Researcher: A methionine sits among tyrosines and aliphatic side chains on the strands of our target site. The target is a sporulation protein from Butyrivibrio, or possibly one domain of it, and the binder is a nanobody, numbered sequentially along its chain.

Target: MKEFSPIITIHGNKELYIENFKKIYELRNELVKIMTDESIVNIKGNNLYVEYMNDSDIKIIGNLSEVKLSEV

Starting nanobody: EVQLQASGGGLVQAGGSLRLSCAASRSISSALISGWYRQAPGKQRELVASILSNGTTFYPDSVKGRFAISRDNAENTVYLQMNSLKPEDTAVYYCNTGYPGEPPFWGQGTQVTVSS

Folding the sequences together gives this model.
């Protein structure tokens, strides 16, 4: 049985979109942490906001300075 | 699990105002974010307002200056004040709330109809 992997799409340094996320750990103007089945997506920057969210997808906008994947 | 009850929609004349309420079954003081979204027929759901735990708000240009999100932690309720309503604001409005370490929770929609 195959699992669907999270998909992370980054447009420039302004937009980041995650498909198949599971949980939100942090959501501040300078720091966003999103859990997926494979990693925690750590996003640093400024003026970070959620432009779109549903049950499985989330889009972050703002000024991105760092995107790091860490172990769950 | 968190239940969100959205209410306050209705029919309103262009230029009018409505206030939407989203009552939460869990304290919103611990929420990372609360937001209001809308979806018109044939369109994708779009953000209209969000508020972070520190009180910072965000609005897209289409509603900036007309809509205001706020929250009352004592009542566990998030509000959307909608002023200067236009026919283009007609949609089903949904609220959501994100808590640390949990999937996001969504309320049922409330219909807003703005007549010209």
């Amino acid at each position: 049985m195959k699992e669907f992997s999270p998909i992370i799409t980054i447009h420039g340094n302004k937009e980041l979109y995650i498909e198949n996320f599971k949980k939100i750990y942090e959501l501040r103007n300078e720091l966003v942490k999103i859990m997926t089945d494979e990693s925690i997506v750590n996003i640093k920057g400024n003026n970070l906001y959620v432009e779109y969210m549903n049950d499985s997808d989330i889009k972050i906008i703002g000024n991105l300075s760092e995107v790091k994947l860490s172990e769950v | 699990e968190v239940q969100l009850q959205a209410s306050g929609g209705g029919l309103v004349q262009a230029g009018g105002s409505l206030r939407l309420s989203c009552a939460a079954s869990r304290s919103i003081s611990s929420a990372l974010i609360s937001g209001w979204y809308r979806q018109a027929p044939g369109k994708q759901r779009e953000l209209v307002a969000s508020i972070l735990s520190n009180g910072t708000t965000f609005y897209p240009d289409s509603v900036k200056g007309r809509f205001a999100i706020s929250r009352d932690n004592a009542e566990n309720t998030v509000y959307l004040q909608m002023n200067s309503l236009k026919p283009e604001d007609t949609a089903v409005y949904y609220c959501n709330t994100g808590y640390p370490g949990e999937p996001p929770f969504w309320g049922q929609g409330t219909q807003v109809t703005v007549s010209s």

How do they meet?

Modeller: All the structures and binding outcomes here are computational estimates, with no measurement behind them. That methionine, target M53, lies against the binder's P104 in CDR3 and W106 in the framework. The backbones of binder G101 and E102 hydrogen-bond to the backbone of target I24. CDR1 covers target I24, E26, L27 and V50, while CDR2 meets target R28, N29 and Y49.

Researcher: The first step is I33Y in CDR1, where isoleucine rests on target L27 and V50. What happens?

Modeller: It ranks about level with the start, which remains the working design. Tyrosine also reaches target I24 and M53, and the pose shifts, bringing hydrogen bonds elsewhere. The extra contacts yield no net gain.

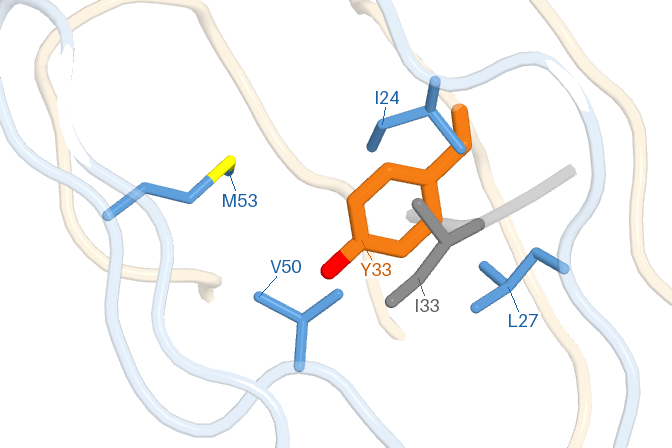
I33Y, with the old side chain gray, the new one orange, and target I24, L27, V50 and M53 blue. Only one of the repeated predictions is pictured each time, with dashes for its possible hydrogen bonds; the discussion ignores those that don't recur across predictions.

Researcher: What about A31S+L32I+P100R+P103G? In CDR1, A31 has no stable contact and L32 lies on target I24 and E26. The CDR3 prolines skim target K22 through Y25.

Modeller: That ranks worse, with no reliable binding pose. Losing both prolines may loosen CDR3, but no single mutation can be blamed.

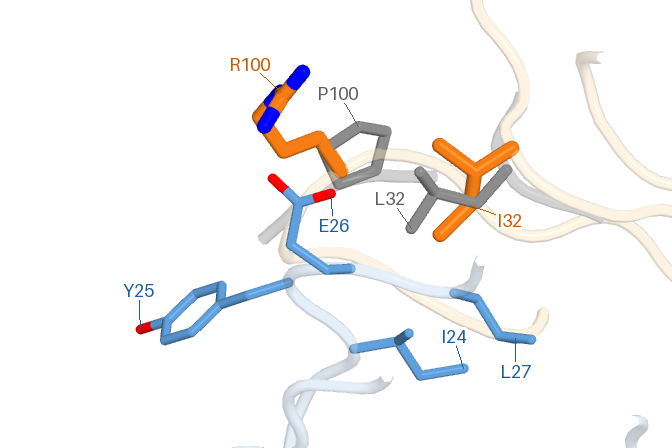
L32I and P100R overlaid on the earlier pose, beside target I24 through L27.

Researcher: And L32R+N54V+T57V+E102D? Besides L32, it changes E102, the backbone partner of target I24. In CDR2, N54 grazes target N29 and T57 has no lasting contact.

Modeller: It scores far below the working design and cannot be placed confidently. A charge at binder position 32 may sit poorly against nonpolar target I24.

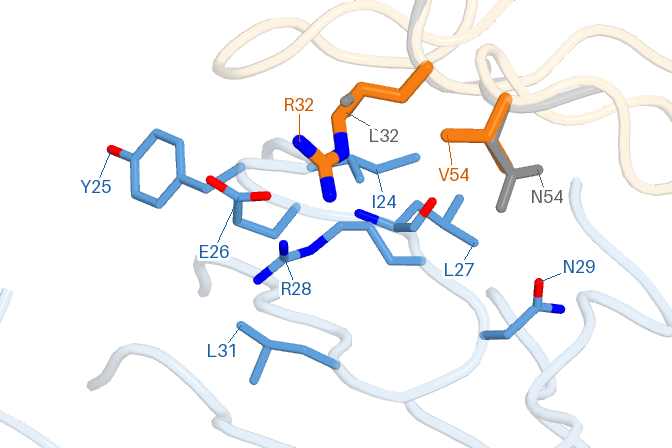
L32R and N54V overlaid on the earlier pose, near target I24 through N29.

Researcher: L32I+L52N+E102D+P104A also changes L32 and E102, along with CDR2's L52, against target R28, and P104, against target F21 and M53.

Modeller: Binding is predicted to weaken greatly, and the pose is uncertain. Removing nonpolar surface in separate places is a plausible cause.

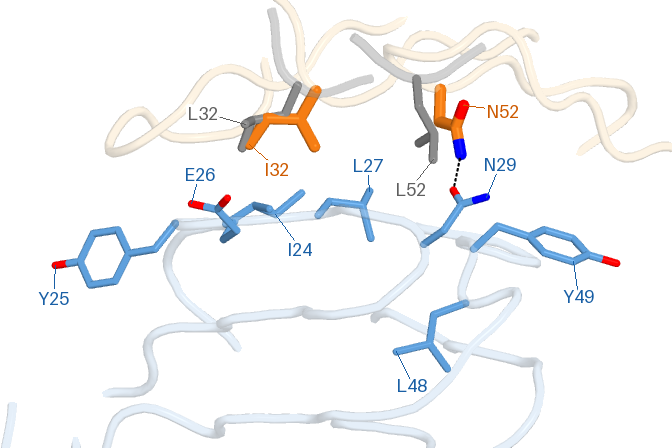
L32I and L52N, with target I24 through L27, N29 and Y49.

Researcher: How does N96V fare? This CDR3 asparagine only brushes target M53.

Modeller: It ranks worse. Valine does settle against the methionine, a reasonable chemical match, so the contacts don't explain the loss.

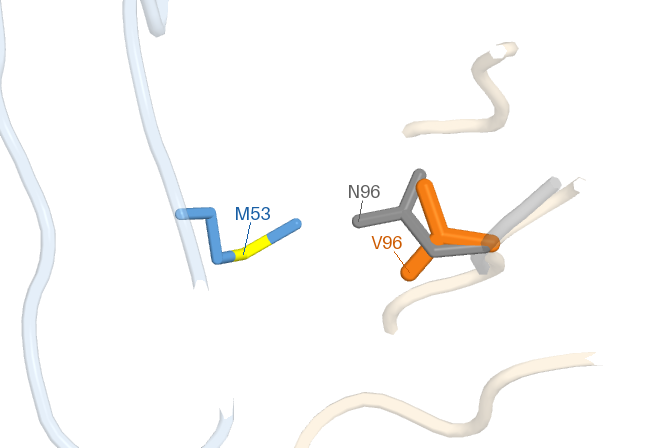
N96V beside target M53.

Researcher: G101W+P104M replaces the glycine bonded to target I24 and the proline on target F21 and M53.

Modeller: The pair scores below the working design. W101 keeps the backbone bond and adds target Y25, while M104 retains target M53 but loses F21. The compact, rigid proline may fit better, though replacing glycine could also strain the loop.

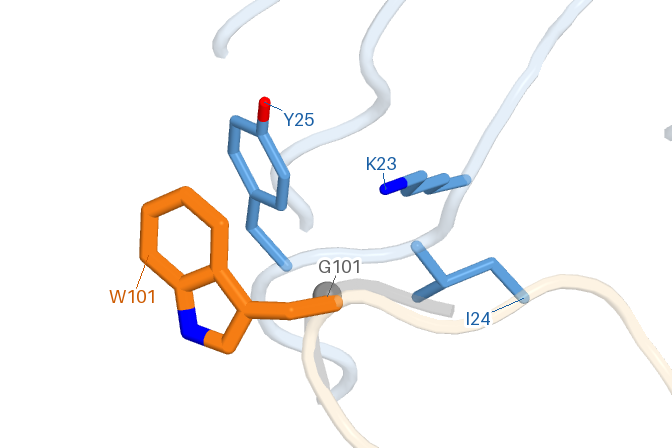
G101W beside target K23, I24 and Y25.

Researcher: What of L32R+N54Q+P100I+P103V? L32 covers target I24 and E26, and the others lightly touch target N29 and K22 through Y25.

Modeller: It ranks far worse, without a dependable pose. Arginine at 32 and the loss of the prolines are again suspects, but their effects can't be separated.

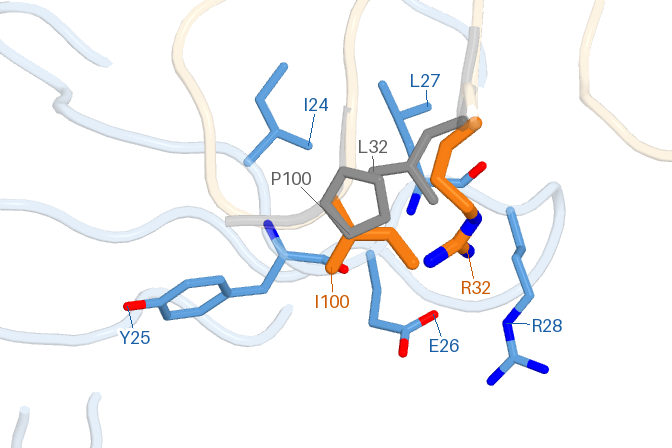
L32R and P100I overlaid on the earlier pose, near target I24 through R28.

Researcher: I33Y+F58Y changes the isoleucine on target L27 and V50, plus a CDR2 phenylalanine on target Y49.

Modeller: Predicted binding weakens sharply, and no clear pose emerges. Since I33Y alone is neutral, F58Y or the pairing seems responsible, for reasons the contacts don't reveal.

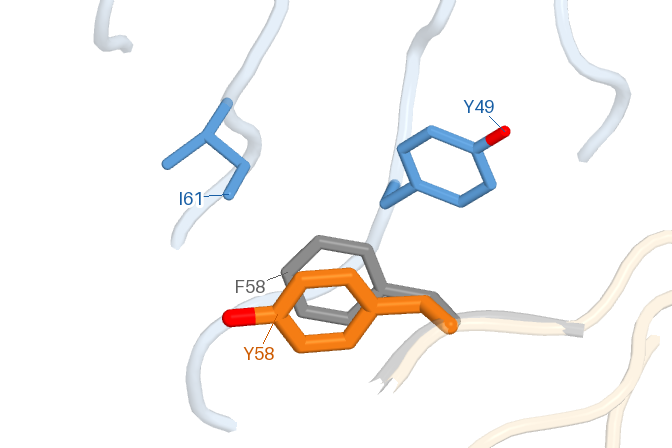
F58Y overlaid on the earlier pose, beside target Y49 and I61.

Researcher: I33V+F58T+N96Y+E102A alters those same positions, along with N96 near target M53 and E102 opposite target I24.

Modeller: This scores far below the working design, with its placement unresolved. Smaller side chains at 33 and 58 may leave too little nonpolar contact.

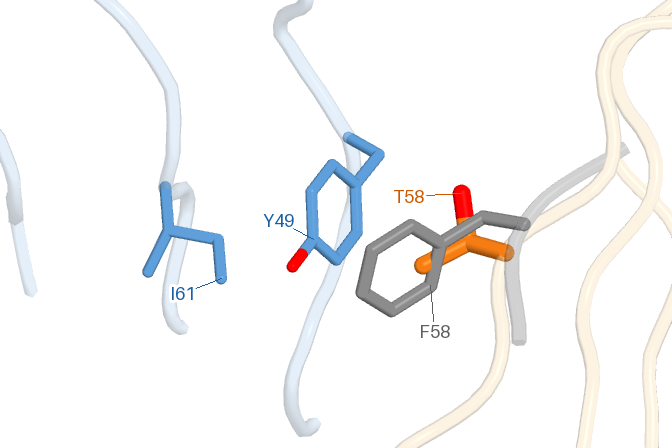
F58T beside target Y49 and I61.

Researcher: And T56S+F58Y? In CDR2, T56 leans on and hydrogen-bonds to target N29, while F58 meets target Y49.

Modeller: It ranks better and becomes the working design. S56 keeps the hydrogen bond, and Y58 spans target Y49 and I61. Binder N54 now bonds to target N29, and framework Y37 rests on target M53 and bonds to its backbone. The pair may seat the whole face more snugly, though neither mutation earns the credit alone.

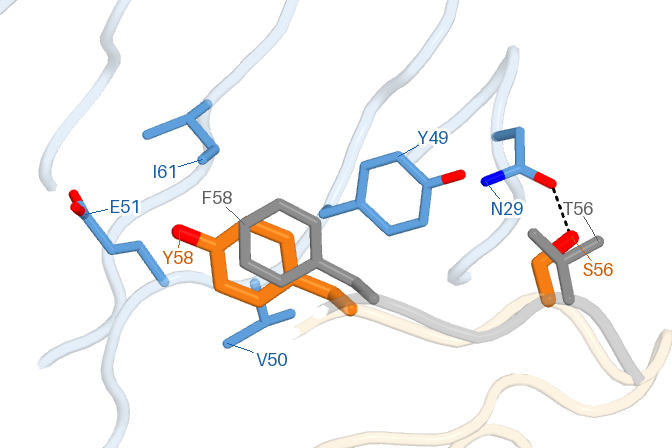
T56S and F58Y, with target N29, Y49 and I61.

Researcher: What does P100R do by itself? The proline skims target I24 and Y25.

Modeller: It ranks far worse, leaving no trustworthy pose. In this background, proline may help hold CDR3 in shape for its backbone bonds.

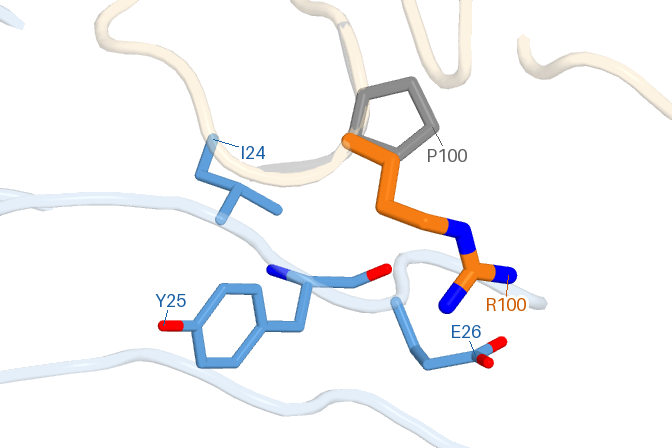
P100R overlaid on the earlier pose, beside target I24, Y25 and E26.

Researcher: L52F puts a ring in place of the leucine against target R28.

Modeller: That is predicted to weaken binding. Phenylalanine touches target R28, N29, L48 and Y49, so the loss comes despite wider contact and has no evident cause.

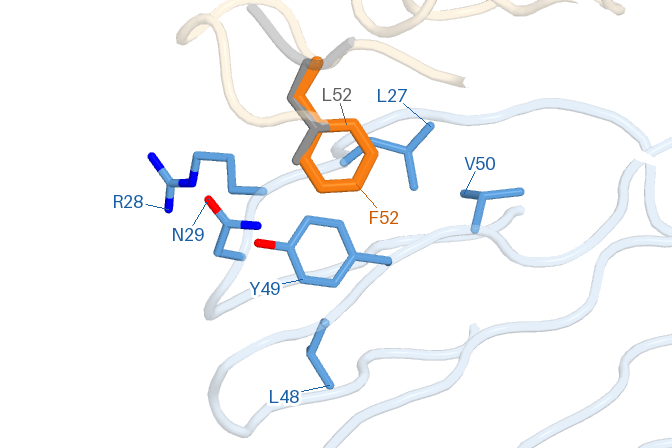
L52F among target R28, N29, L48 and Y49.

Researcher: How about L32F+T57F? L32 now lies across target I24, E26 and L27, and T57 grazes target Y49.

Modeller: It scores far below the working design, and the pose is doubtful. Either ring could be too bulky for its place.

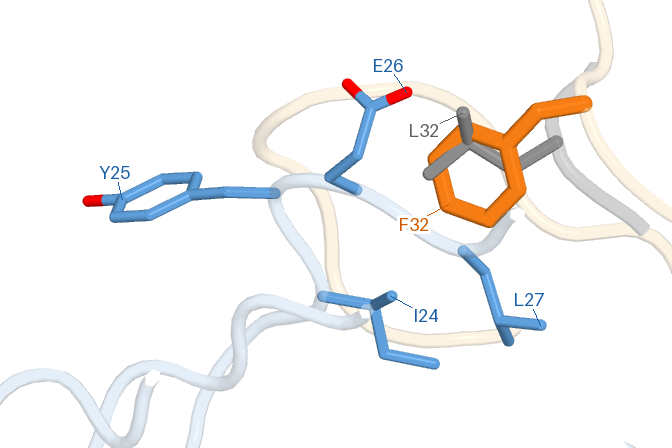
L32F beside target I24 through L27.

Researcher: G98V adds a side chain to a CDR3 glycine with no consistent target contact.

Modeller: It scores above the working design and is carried forward. Valine nestles against target I24 and M53, probably filling a nonpolar space that glycine leaves empty.

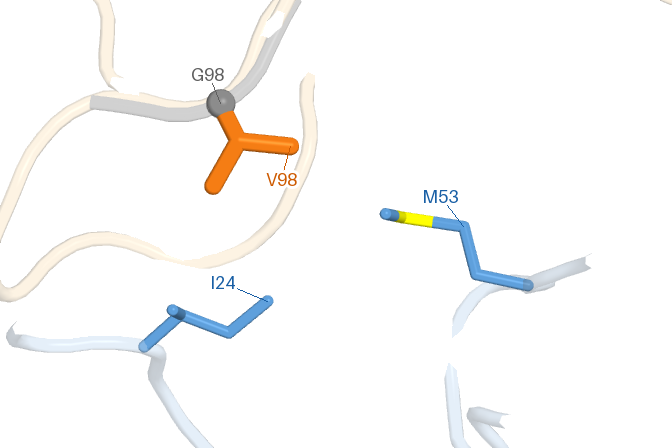
G98V beside target I24 and M53.

Researcher: S56M replaces the serine that hydrogen-bonds to target N29.

Modeller: That ranks worse. Methionine touches target N29, but the hydrogen bond disappears, as does the one from binder N54. The target's amide appears to prefer a small polar partner.

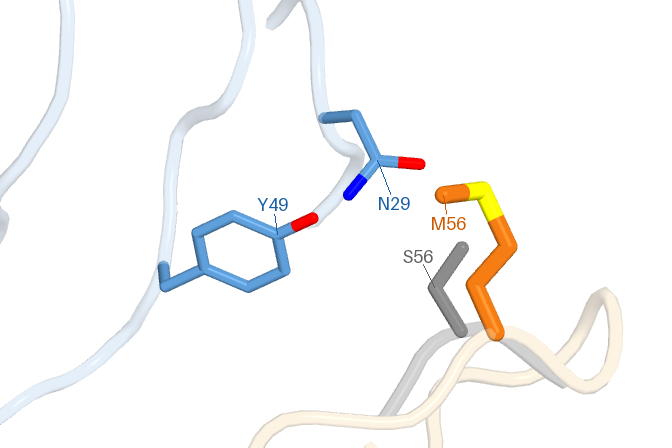
S56M beside target N29 and Y49.

Researcher: What about L32I+I33Y+L52F+P100R? L32 covers target I24, E26 and L27, and I33 target L27 and V50. L52 meets target R28, and P100 brushes target I24 and Y25.

Modeller: Together they are predicted to strengthen binding, and all four join the working design. I32 keeps target E26 and L27, Y33 adds target M53, and F52 spreads over target L27, R28, N29 and Y49. R100 lies along target Y25, hydrogen-bonds to its backbone and forms a salt bridge with target E26. Elsewhere, S56 gains a bond to target Y49, V98 reaches target L27, and E102 recovers its backbone bond to target I24.

Singly, on earlier designs, I33Y is neutral, L52F ranks worse and P100R far worse. The mutations may support one another, or V98 may steady an arrangement that accommodates them.

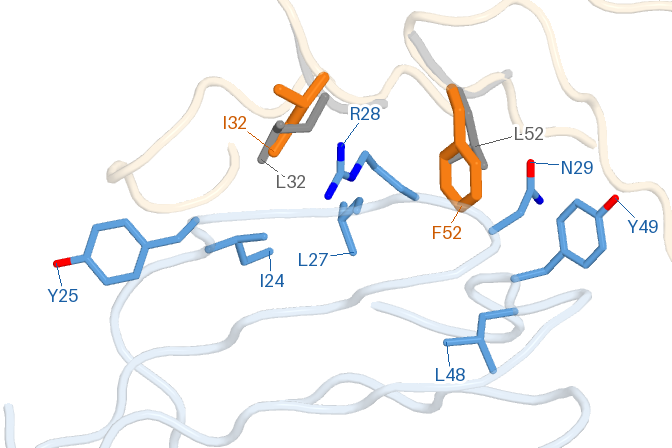
L52F and L32I, with target I24, L27, R28, N29 and Y49.

Researcher: S50A+Y58F removes hydroxyls from CDR2. Binder S50 just reaches target V50, and Y58 rests on target Y49 and I61.

Modeller: The variant ranks far worse and has no convincing pose. One or both hydroxyls seem to matter, although neither shows a hydrogen bond to the target in the working design.

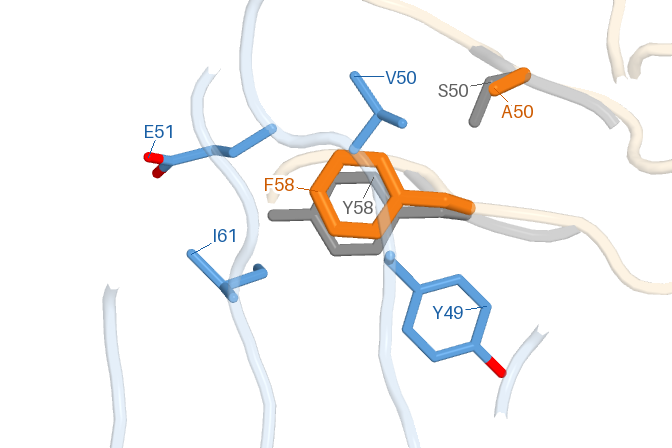
S50A and Y58F overlaid on the earlier pose, near target Y49, V50, E51 and I61.

Researcher: And I32T+S50W, changing that serine and the isoleucine on target E26 and L27?

Modeller: Binding is predicted to weaken greatly, with no settled placement. Tryptophan may crowd the interface, and threonine offers less nonpolar surface to target L27.

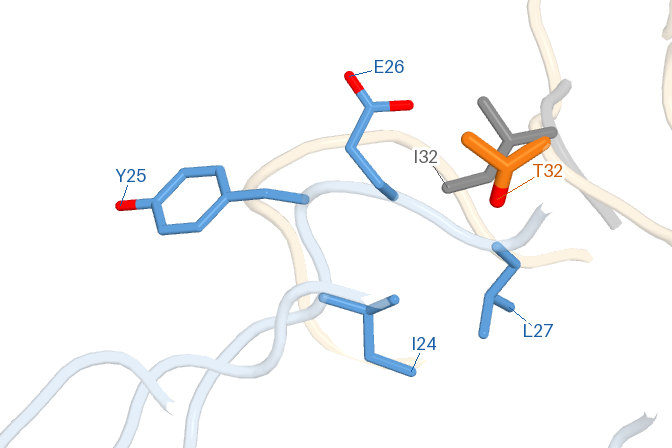
I32T overlaid on the earlier pose, beside target I24 through L27.

Researcher: What happens with S56M+T57R+V98L+R100W? S56 bonds to target N29 and Y49, and T57 skims that tyrosine. V98 meets target I24, L27 and M53, and R100 engages target Y25 and E26.

Modeller: It scores far below the working design. M56 loses the hydrogen bonds, and R57 finds no stable partner. W100 stays on target Y25 without the salt bridge or backbone bond, and both L98 and I32 lose target L27. Framework L47 trades its packing on target E51 for a backbone bond. The lost polar pairings probably contribute to the drop.

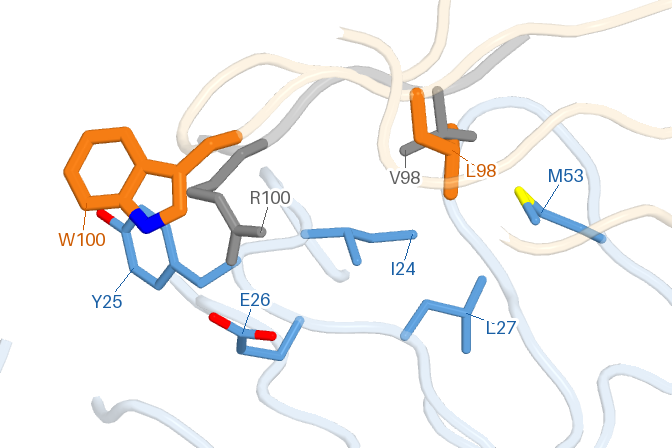
V98L and R100W, with target I24 through L27 and M53.

Researcher: Which design comes out best overall?

Modeller: The one carrying L32I+I33Y+L52F+T56S+F58Y+G98V+P100R. It ranks far better than the start, and its interface is predicted with confidence.

Its sequence: EVQLQASGGGLVQAGGSLRLSCAASRSISSAIYSGWYRQAPGKQRELVASIFSNGSTYYPDSVKGRFAISRDNAENTVYLQMNSLKPEDTAVYYCNTVYRGEPPFWGQGTQVTVSS

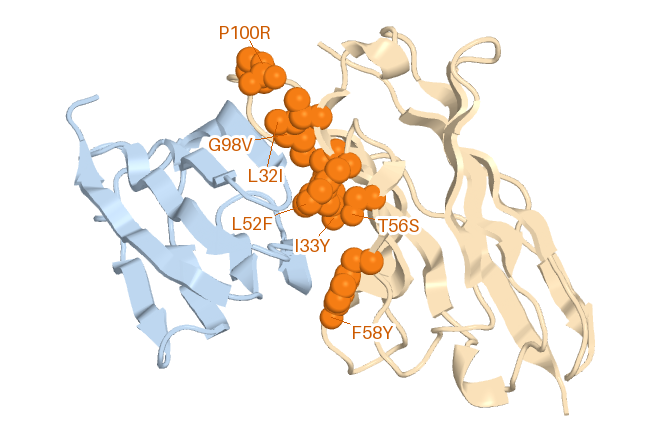
The final complex, with the target pale blue, the binder pale orange and side chains that differ from the start as orange spheres.

Researcher: So what does this target want from a binder?

Modeller: The predictions favor nonpolar cover over target I24, L27, V50 and M53. Valine at binder position 98 is the one gain isolated to a single mutation, and I32, Y33, Y37, P104 and W106 complete the cover. Aromatic F52 and Y58 both meet target Y49. Around these, the favored design has a small hydrogen-bonding residue at 56 for target N29, the backbones of 101 and 102 paired with target I24, and arginine at 100 for target E26.

They disfavor methionine at 56 and valine at 96. Combinations that put a charged, polar or aromatic residue at 32, or replace binder S50 or P104, also rank worse, though the blame there is shared. Context matters too: Y33, F52 and R100 are favored only as a group, alongside I32 and V98, so a mutation that ranks worse alone may still belong in a better design.